Side-chain choices for a nanobody against a VapC toxin

The chemical problem at this site is a mixed surface, where greasy side chains lie beside charged groups and exposed backbone. A binder has to cover the nonpolar parts without stripping water from polar groups that it cannot pair. The target is a VapC family toxin from a type II toxin-antitoxin system of Bacteroidota, and the binder is a nanobody.

Target sequence: MGNDGGGALRAMSFLLDSHTLIWAIVYPEKLSVAATKIIEAQESNIYLSSVSLWEISIKFNLKKLHMKGVTPPKLLDEAKKIGIKVVPLLEDESSSFFNLPLQNHRDPFDRMLVWQCIKRNYTIISKDKRLKTYEPIGLLITW

Starting nanobody: QVQLQESGGGLVQPGGSLRLSCAASGTDFSSNPFGWYRQAPGKERELVASINPVGRTYYAESVEGRFTISRDNVKNTLYLQMNSLKPEDTAMYYCRDFPSGSWGQGTQVTVSS

Computed backbone of the complex, before any changes:
């Protein structure tokens, strides 16, 4: 019958940044051991944001991405096959974004993912050390 | 509507202690990260300490080792225990609900000889 898992462990929710998403599908050898274990764990809820898909589509069109011939729609299909769930950018997330302090960080895609994580209580899986500037305001980061 | 009410400020001598409280309503307290900020006269509001829903904390260097942030998810209350207070800790102290961006009205802490 159904087994809901161990009593001391809870499912945690993780959001991949754009690079981690690409690496998980196309270049799994670039993931850290910890990121790999989290993405593969049955108890993990792994998400990607529609914001990341938008960023990837822009950069793919600009020929700034090397994904071994994988297109953005194919990347999405492969992510879904391994259990990665897609979350939309909600109107209250985009409209409340002005509350995120600048933290001397300018990448609008990364900053929107950070804000989604804070509002949703997700942990971001990212190698980007610049995101550490958001830890004081509640961002959980792992790599 | 998020409502945050700070209390516990006051006048204290250097070396003394105070415990600030922030009662929260209209928000999902147990799921949200919260922080304490302070603003001294003529200065910008600065983050003093924060705590997330899983209990991880962050402290500004100026208060590390002297201040302790905590939360009570049953009472929906955020706390700041302030020990070894110094004159430079004098400020209006605010709590903040990070997801909503909401602030309380503040509570004054004055440390003077």
């Amino acid at each position: 019958m159904g087994n809901d898992g161990g009593g001391a462990l809870r499912a945690m929710s993780f959001l991949l940044d754009s690079h981690t998403l690409i690496w998980a599908i196309v270049y799994p050898e670039k993931l850290s051991v910890a990121a790999t274990k989290i993405i593969e764990a049955q108890e993990s809820n792994i998400y990607l944001s529609s914001v990341s898909l938008w960023e990837i589509s822009i950069k793919f069109n600009l020929k700034k991405l090397h994904m071994k011939g994988v297109t953005p729609p194919k990347l999405l299909d492969e992510a879904k096959k391994i259990g990665i769930k897609v979350v939309p950018l909600l109107e209250d997330e985009s409209s409340s974004f002005f509350n995120l302090p600048l933290q001397n960080h300018r990448d609008p895609f990364d900053r929107m993912l950070v804000w989604q994580c804070i509002k949703r209580n997700y942990t971001i899986i990212s190698k980007d050390k610049r995101l550490k500037t958001y830890e004081p305001i509640g961002l959980l980061i792992t790599w | 509507q998020v409502q945050l009410q700070e209390s516990g400020g006051g006048l204290v001598q250097p070396g003394g202690s105070l415990r600030l409280s922030c009662a929260a309503s209209g928000t999902d307290f147990s799921s949200n990260p919260f922080g304490w900020y302070r603003q001294a006269p003529g200065k910008e509001r600065e983050l003093v300490a924060s705590i997330n829903p899983v209990g991880r904390t962050y402290y500004a260097e100026s208060v590390e080792g002297r201040f302790t942030i905590s939360r009570d998810n049953v009472k929906n209350t955020l706390y700041l225990q302030m020990n070894s207070l110094k004159p430079e800790d004098t400020a209006m102290y605010y709590c903040r609900d990070f997801p909503s961006g909401s602030w309380g009205q503040g509570t004054q802490v004055t440390v003077s000889s």

All structures and binding changes here are computed from modelled interfaces, and none is measured. Residues are numbered sequentially along each chain, without an antibody numbering scheme.

At the start, the binder's Pro33, Leu47, Ser50, Tyr58 and Phe98 gather around the target's Pro136-Ile137-Gly138 loop. Binder Asn52 rests on target Leu140, while CDR3 makes hydrogen bonds to target Asn99 and Lys119. Each mutant carries one substitution in the binder and is compared with the parent, the best design so far.

Mutant 1. Before S50L goes on the order sheet, does it hurt binding? Prediction: yes, binding suffers. In the parent, Ser50 of CDR2 hydrogen-bonds to the backbone of target Pro136. Leucine is bulkier and cannot make that bond, which may be why the mutant has no reliable placement on the target. Ser50 stays.

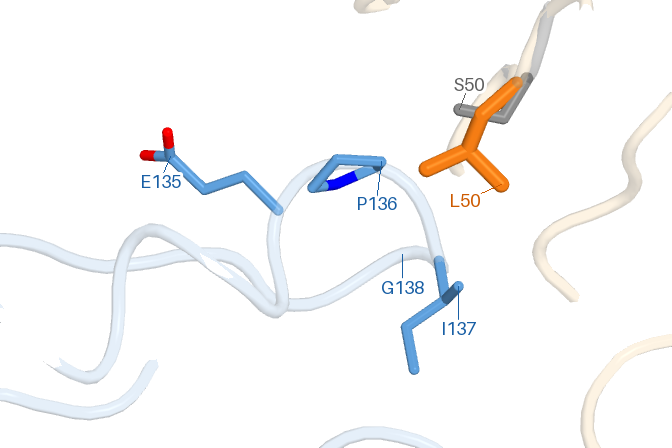
S50L overlaid on the parent's pose near target Glu135 to Gly138, with the old side chain gray, the new one orange and target residues blue. Each close-up shows one of several predicted models, with close polar atoms joined by dashes; the description keeps to bonds found in a majority of the models.

Mutant 2. Where does R56F land relative to the parent? Prediction: below it. Arg56 in CDR2 has no lasting contact with the target, yet with phenylalanine there the model cannot settle on a binding arrangement. No lost contact explains this, though removing a positive charge may matter. The substitution is dropped.

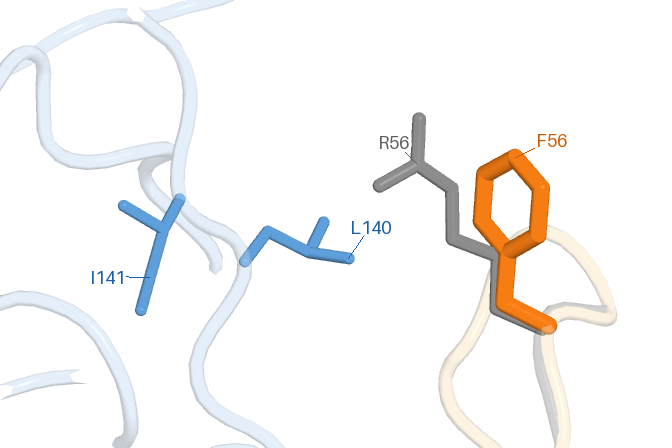
R56F overlaid on the parent's pose, with target Leu140 and Ile141.

Mutant 3. Is Y58W a tighter or a looser binder than the parent? Prediction: looser. The ring of Tyr58, also in CDR2, lies against target Pro136, a common pairing of an aromatic face with proline. With tryptophan the docking becomes uncertain, perhaps because the double ring is too large for this spot. The parent stands.

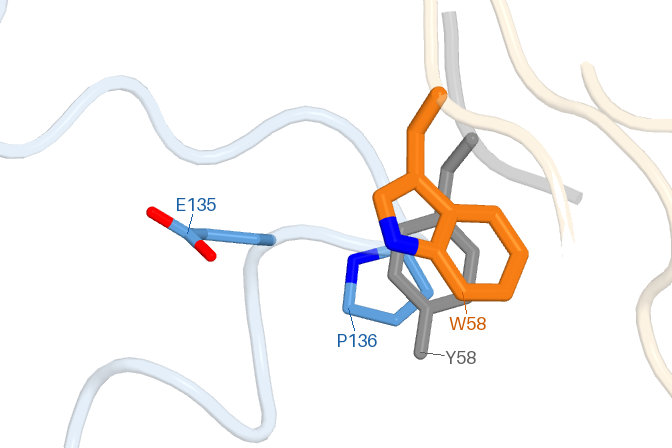
Y58W beside target Glu135 and Pro136.

Mutant 4. Is R56K harmful or helpful to the complex? Prediction: helpful. Where arginine had no steady partner, Lys56 brushes target Glu135. Elsewhere, binder Pro53 gains contact with target Arg10, and binder Arg96 gains a hydrogen bond to target Asn99, whose backbone it already held. Arginine and lysine are both positive, so the benefit may come from lysine's slimmer tip or from these wider adjustments. R56K is carried forward.

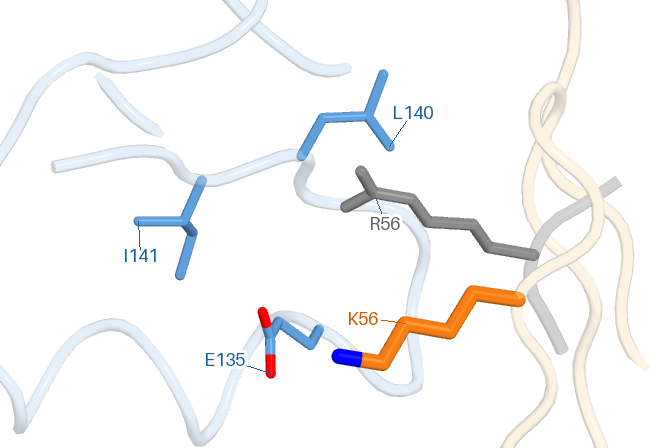
R56K with target Glu135, Leu140 and Ile141.

Mutant 5. What is the verdict on F98K: a help, a hindrance or neither? Prediction: a major hindrance. Phe98 in CDR3 presses against target Ile137, one hydrophobic side chain on another. Lysine probably puts a charge where it is costly to bury, and no dependable complex emerges. Phe98 is retained.

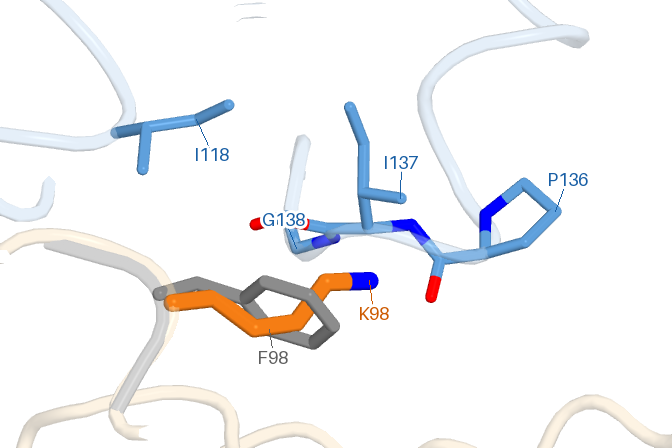
F98K overlaid on the parent's pose, with target Ile118 and Pro136 to Gly138.

Mutant 6. Would ordering S100Y mean giving up some binding? Prediction: yes, a great deal. Ser100 in CDR3 only grazes target Asn99 in this parent, and the tyrosine mutant cannot be positioned with confidence. So light a contact hardly explains the loss, but there may be no room for a ring. Serine remains.

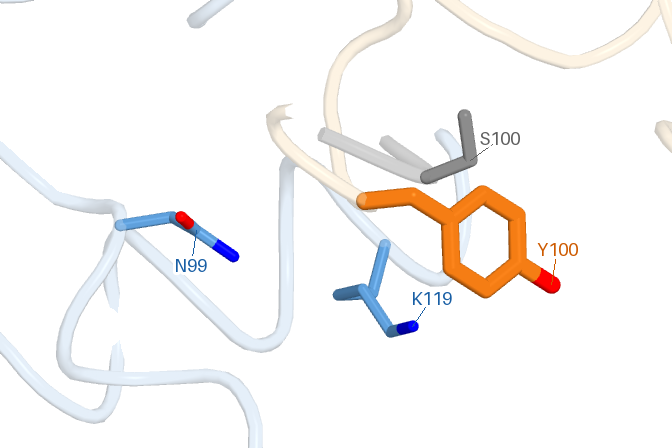
S100Y near target Asn99 and Lys119.

Mutant 7. Where does P99D stand against the parent? Prediction: far below it. The binder's Pro99 sits against target Ile118, and its backbone hydrogen-bonds to target Lys119. Aspartate might seem a natural partner for that lysine, but the mutant's position on the target is unresolved. Proline likely supplies both a nonpolar surface and a rigid CDR3 backbone, and it is kept.

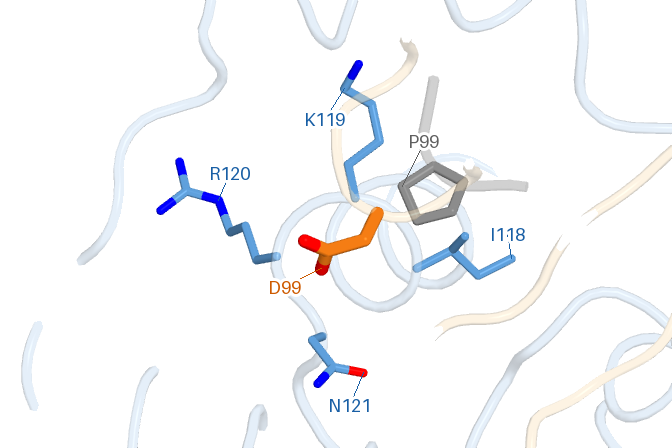
P99D with target Ile118, Lys119, Arg120 and Asn121.

Mutant 8. Does K56D bind more tightly or more loosely than the parent? Prediction: much more loosely. Lys56 lightly contacts target Glu135, whereas aspartate leaves the model without a convincing fit. Repulsion between two carboxylates is a plausible cause. Along with R56F, this suggests that position 56 prefers a positive charge, and lysine stays.

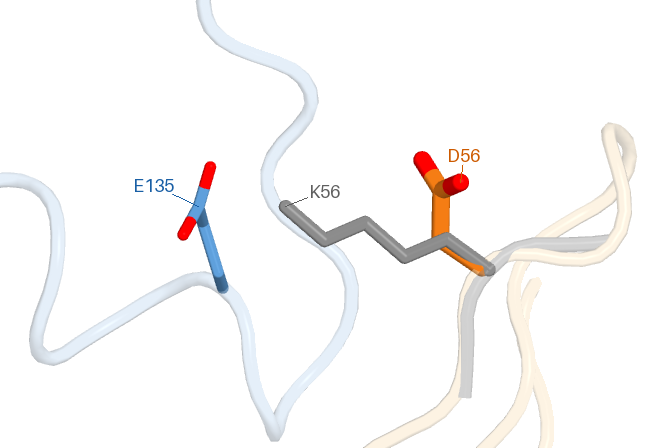
K56D overlaid on the parent's pose beside target Glu135.

Mutant 9. Does P33E harm or help the complex? Prediction: it harms it severely. Pro33 in CDR1 nestles against target Gly138, which has no side chain and so allows a close approach to the backbone. Glutamate is probably too long and too charged for that space, and no trustworthy arrangement is found. The parent is unchanged.

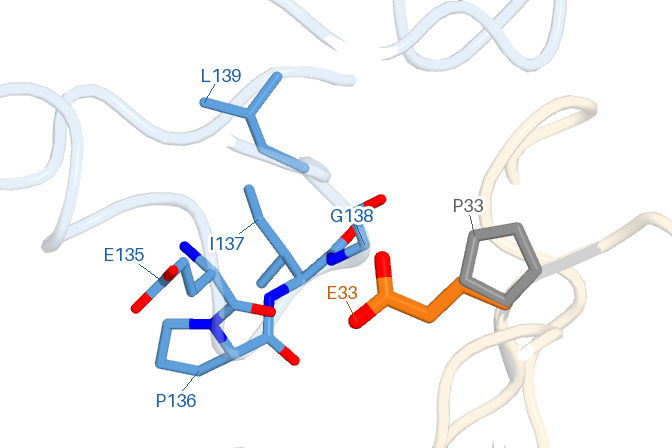
P33E overlaid on the parent's pose, with target Glu135 to Leu139.

Mutant 10. Is Y58F a help, a hindrance or neither? Prediction: a help. In this parent, Tyr58 lies against target Glu135 and Pro136 and hydrogen-bonds to Glu135. Phe58 keeps both ring contacts and gives up the bond, so the hydroxyl appears dispensable. Its removal may leave Glu135 freer to pair with binder Lys56. Y58F joins R56K in the new parent.

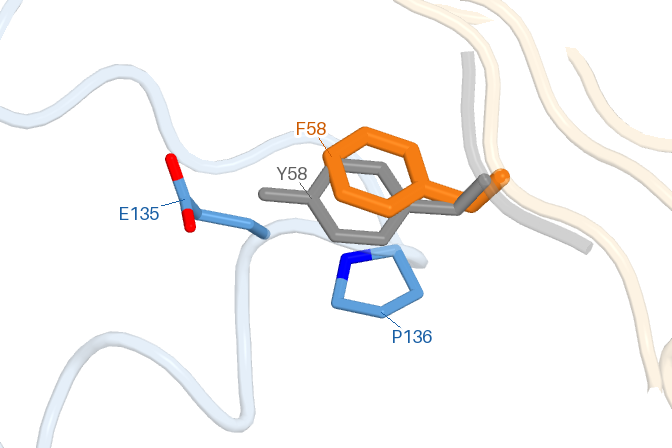
Y58F beside target Glu135 and Pro136.

Mutant 11. Before F98W is ordered, should we expect it to hurt binding? Prediction: yes, badly. Like phenylalanine, Trp98 contacts target Ile137, and it also reaches target Pro101. The contacts therefore do not account for the loss. The larger ring may fit only with strain, a reminder that touching more of the target need not improve a design. Phe98 stays.

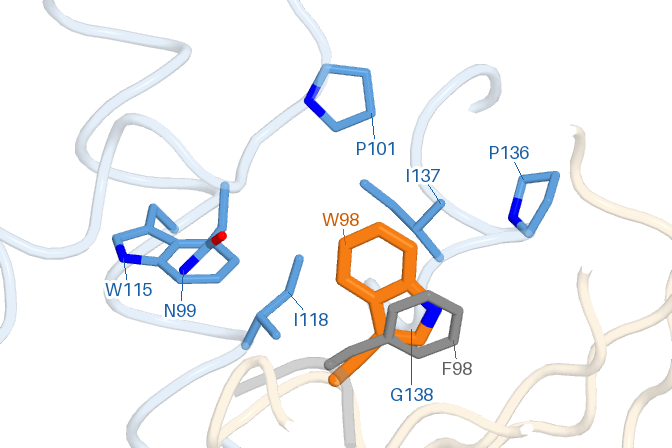
F98W among target residues including Pro101, Trp115, Ile118 and Ile137.

Mutant 12. Does P53I land above or below the parent? Prediction: above it. Pro53 in CDR2 only skims target Asn121 and Leu140, while Ile53 makes full contact with both. The branched hydrocarbon presumably fills space that proline leaves open, and leucine is a well-matched hydrophobic partner. P53I is carried forward with R56K and Y58F.

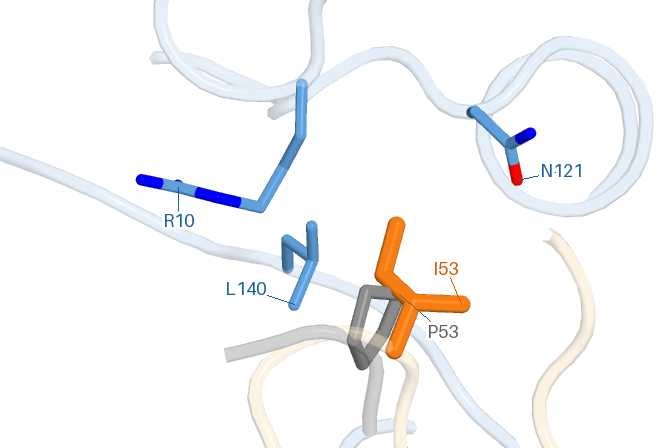
P53I with target Arg10, Asn121 and Leu140.

Mutant 13. Relative to the parent, is P33A tighter or looser? Prediction: looser. The snug contact of Pro33 with target Gly138 fades to a faint one with alanine. A methyl group covers less surface than the proline ring and leaves the backbone more flexible, and either change could contribute. Pro33 is kept.

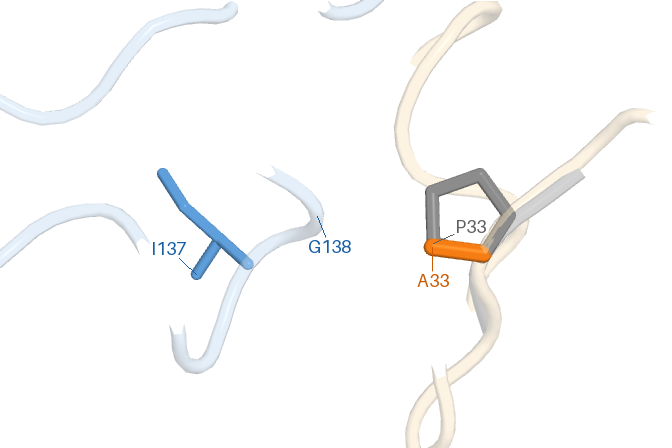
P33A near target Ile137 and Gly138.

Mutant 14. Is S50D helpful or harmful to the complex? Prediction: very harmful. The Ser50 hydroxyl can donate a hydrogen bond to the backbone carbonyl of target Pro136, whereas a charged aspartate can only accept one. The modelled complex loses its definition, as it does with leucine. Both results point to a need for a small donor, and Ser50 remains.

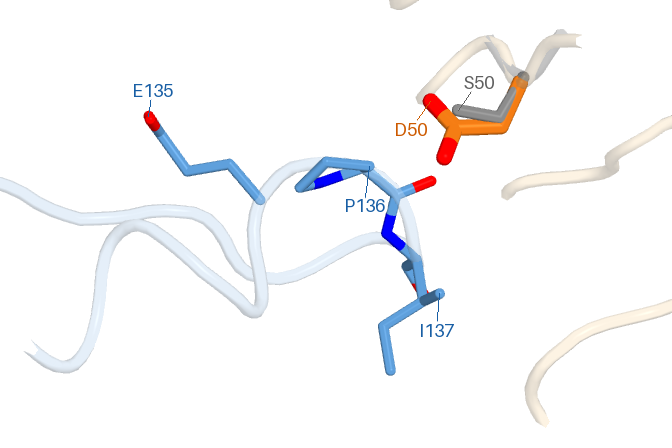
S50D overlaid on the parent's pose, with target Glu135, Pro136 and Ile137.

Mutant 15. What is the verdict on P33S? Prediction: a serious hindrance. Ser33 keeps only a trace of proline's contact with target Gly138. The binder also shifts on the target, and its Arg96 loses the hydrogen bond to target Asn99. Since serine and glutamate both cost more than alanine, polarity seems to add a penalty to the loss of the ring. The substitution is not kept.

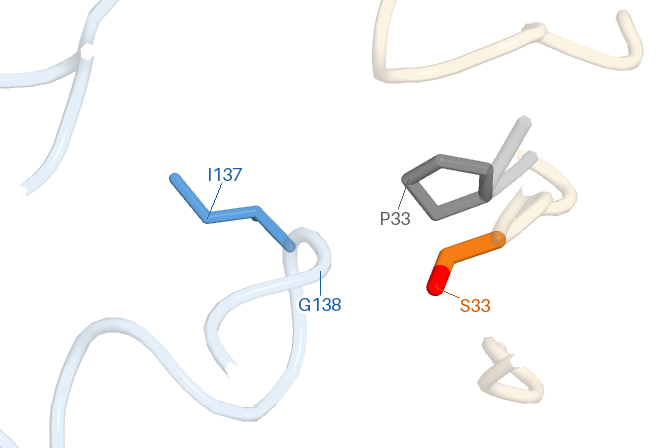
P33S near target Ile137 and Gly138.

The best design overall is mutant 12, which combines P53I, R56K and Y58F, all in CDR2. It is predicted to bind far better than the starting nanobody, with moderate confidence in the modelled interface. In that model, Lys56 forms a salt bridge with target Glu135, and the backbone of binder Ser31 hydrogen-bonds to target Asn121.

Final nanobody: QVQLQESGGGLVQPGGSLRLSCAASGTDFSSNPFGWYRQAPGKERELVASINIVGKTFYAESVEGRFTISRDNVKNTLYLQMNSLKPEDTAMYYCRDFPSGSWGQGTQVTVSS

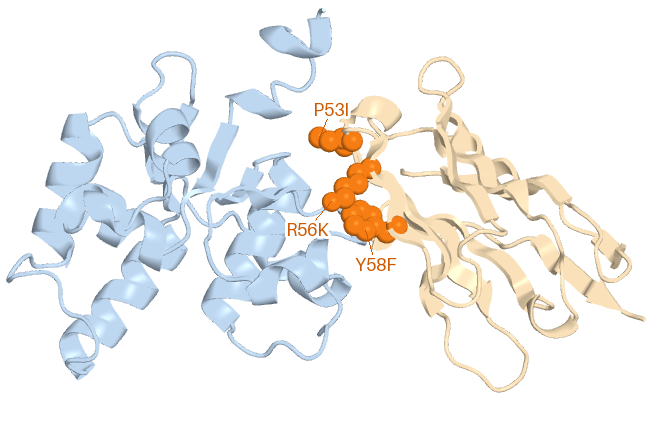
The whole final complex, with the target pale blue, the binder pale orange and the side chains that differ from the start as orange spheres.

What does this target want from a binder? The predictions favor close, mostly nonpolar cover for its Pro136-Ile137-Gly138 loop: phenylalanine at binder position 58 against Pro136, phenylalanine at 98 against Ile137, and proline at 33 against Gly138. Beside this core, they favor isoleucine at 53 to reach target Asn121 and Leu140.

For polar contacts, they favor serine at 50 for the backbone of target Pro136, lysine at 56 for target Glu135, and proline at 99, whose backbone meets target Lys119. Binder Leu47, on target Pro136, and Arg96, bonded to target Asn99, also carry the interface, though neither is varied here.

The predictions disfavor acidic residues at binder positions 33, 50, 56 and 99, lysine at 98, phenylalanine at 56, and alanine or serine at 33. They also disfavor extra bulk in the form of leucine at 50, tryptophan at 58 or 98, and tyrosine at 100.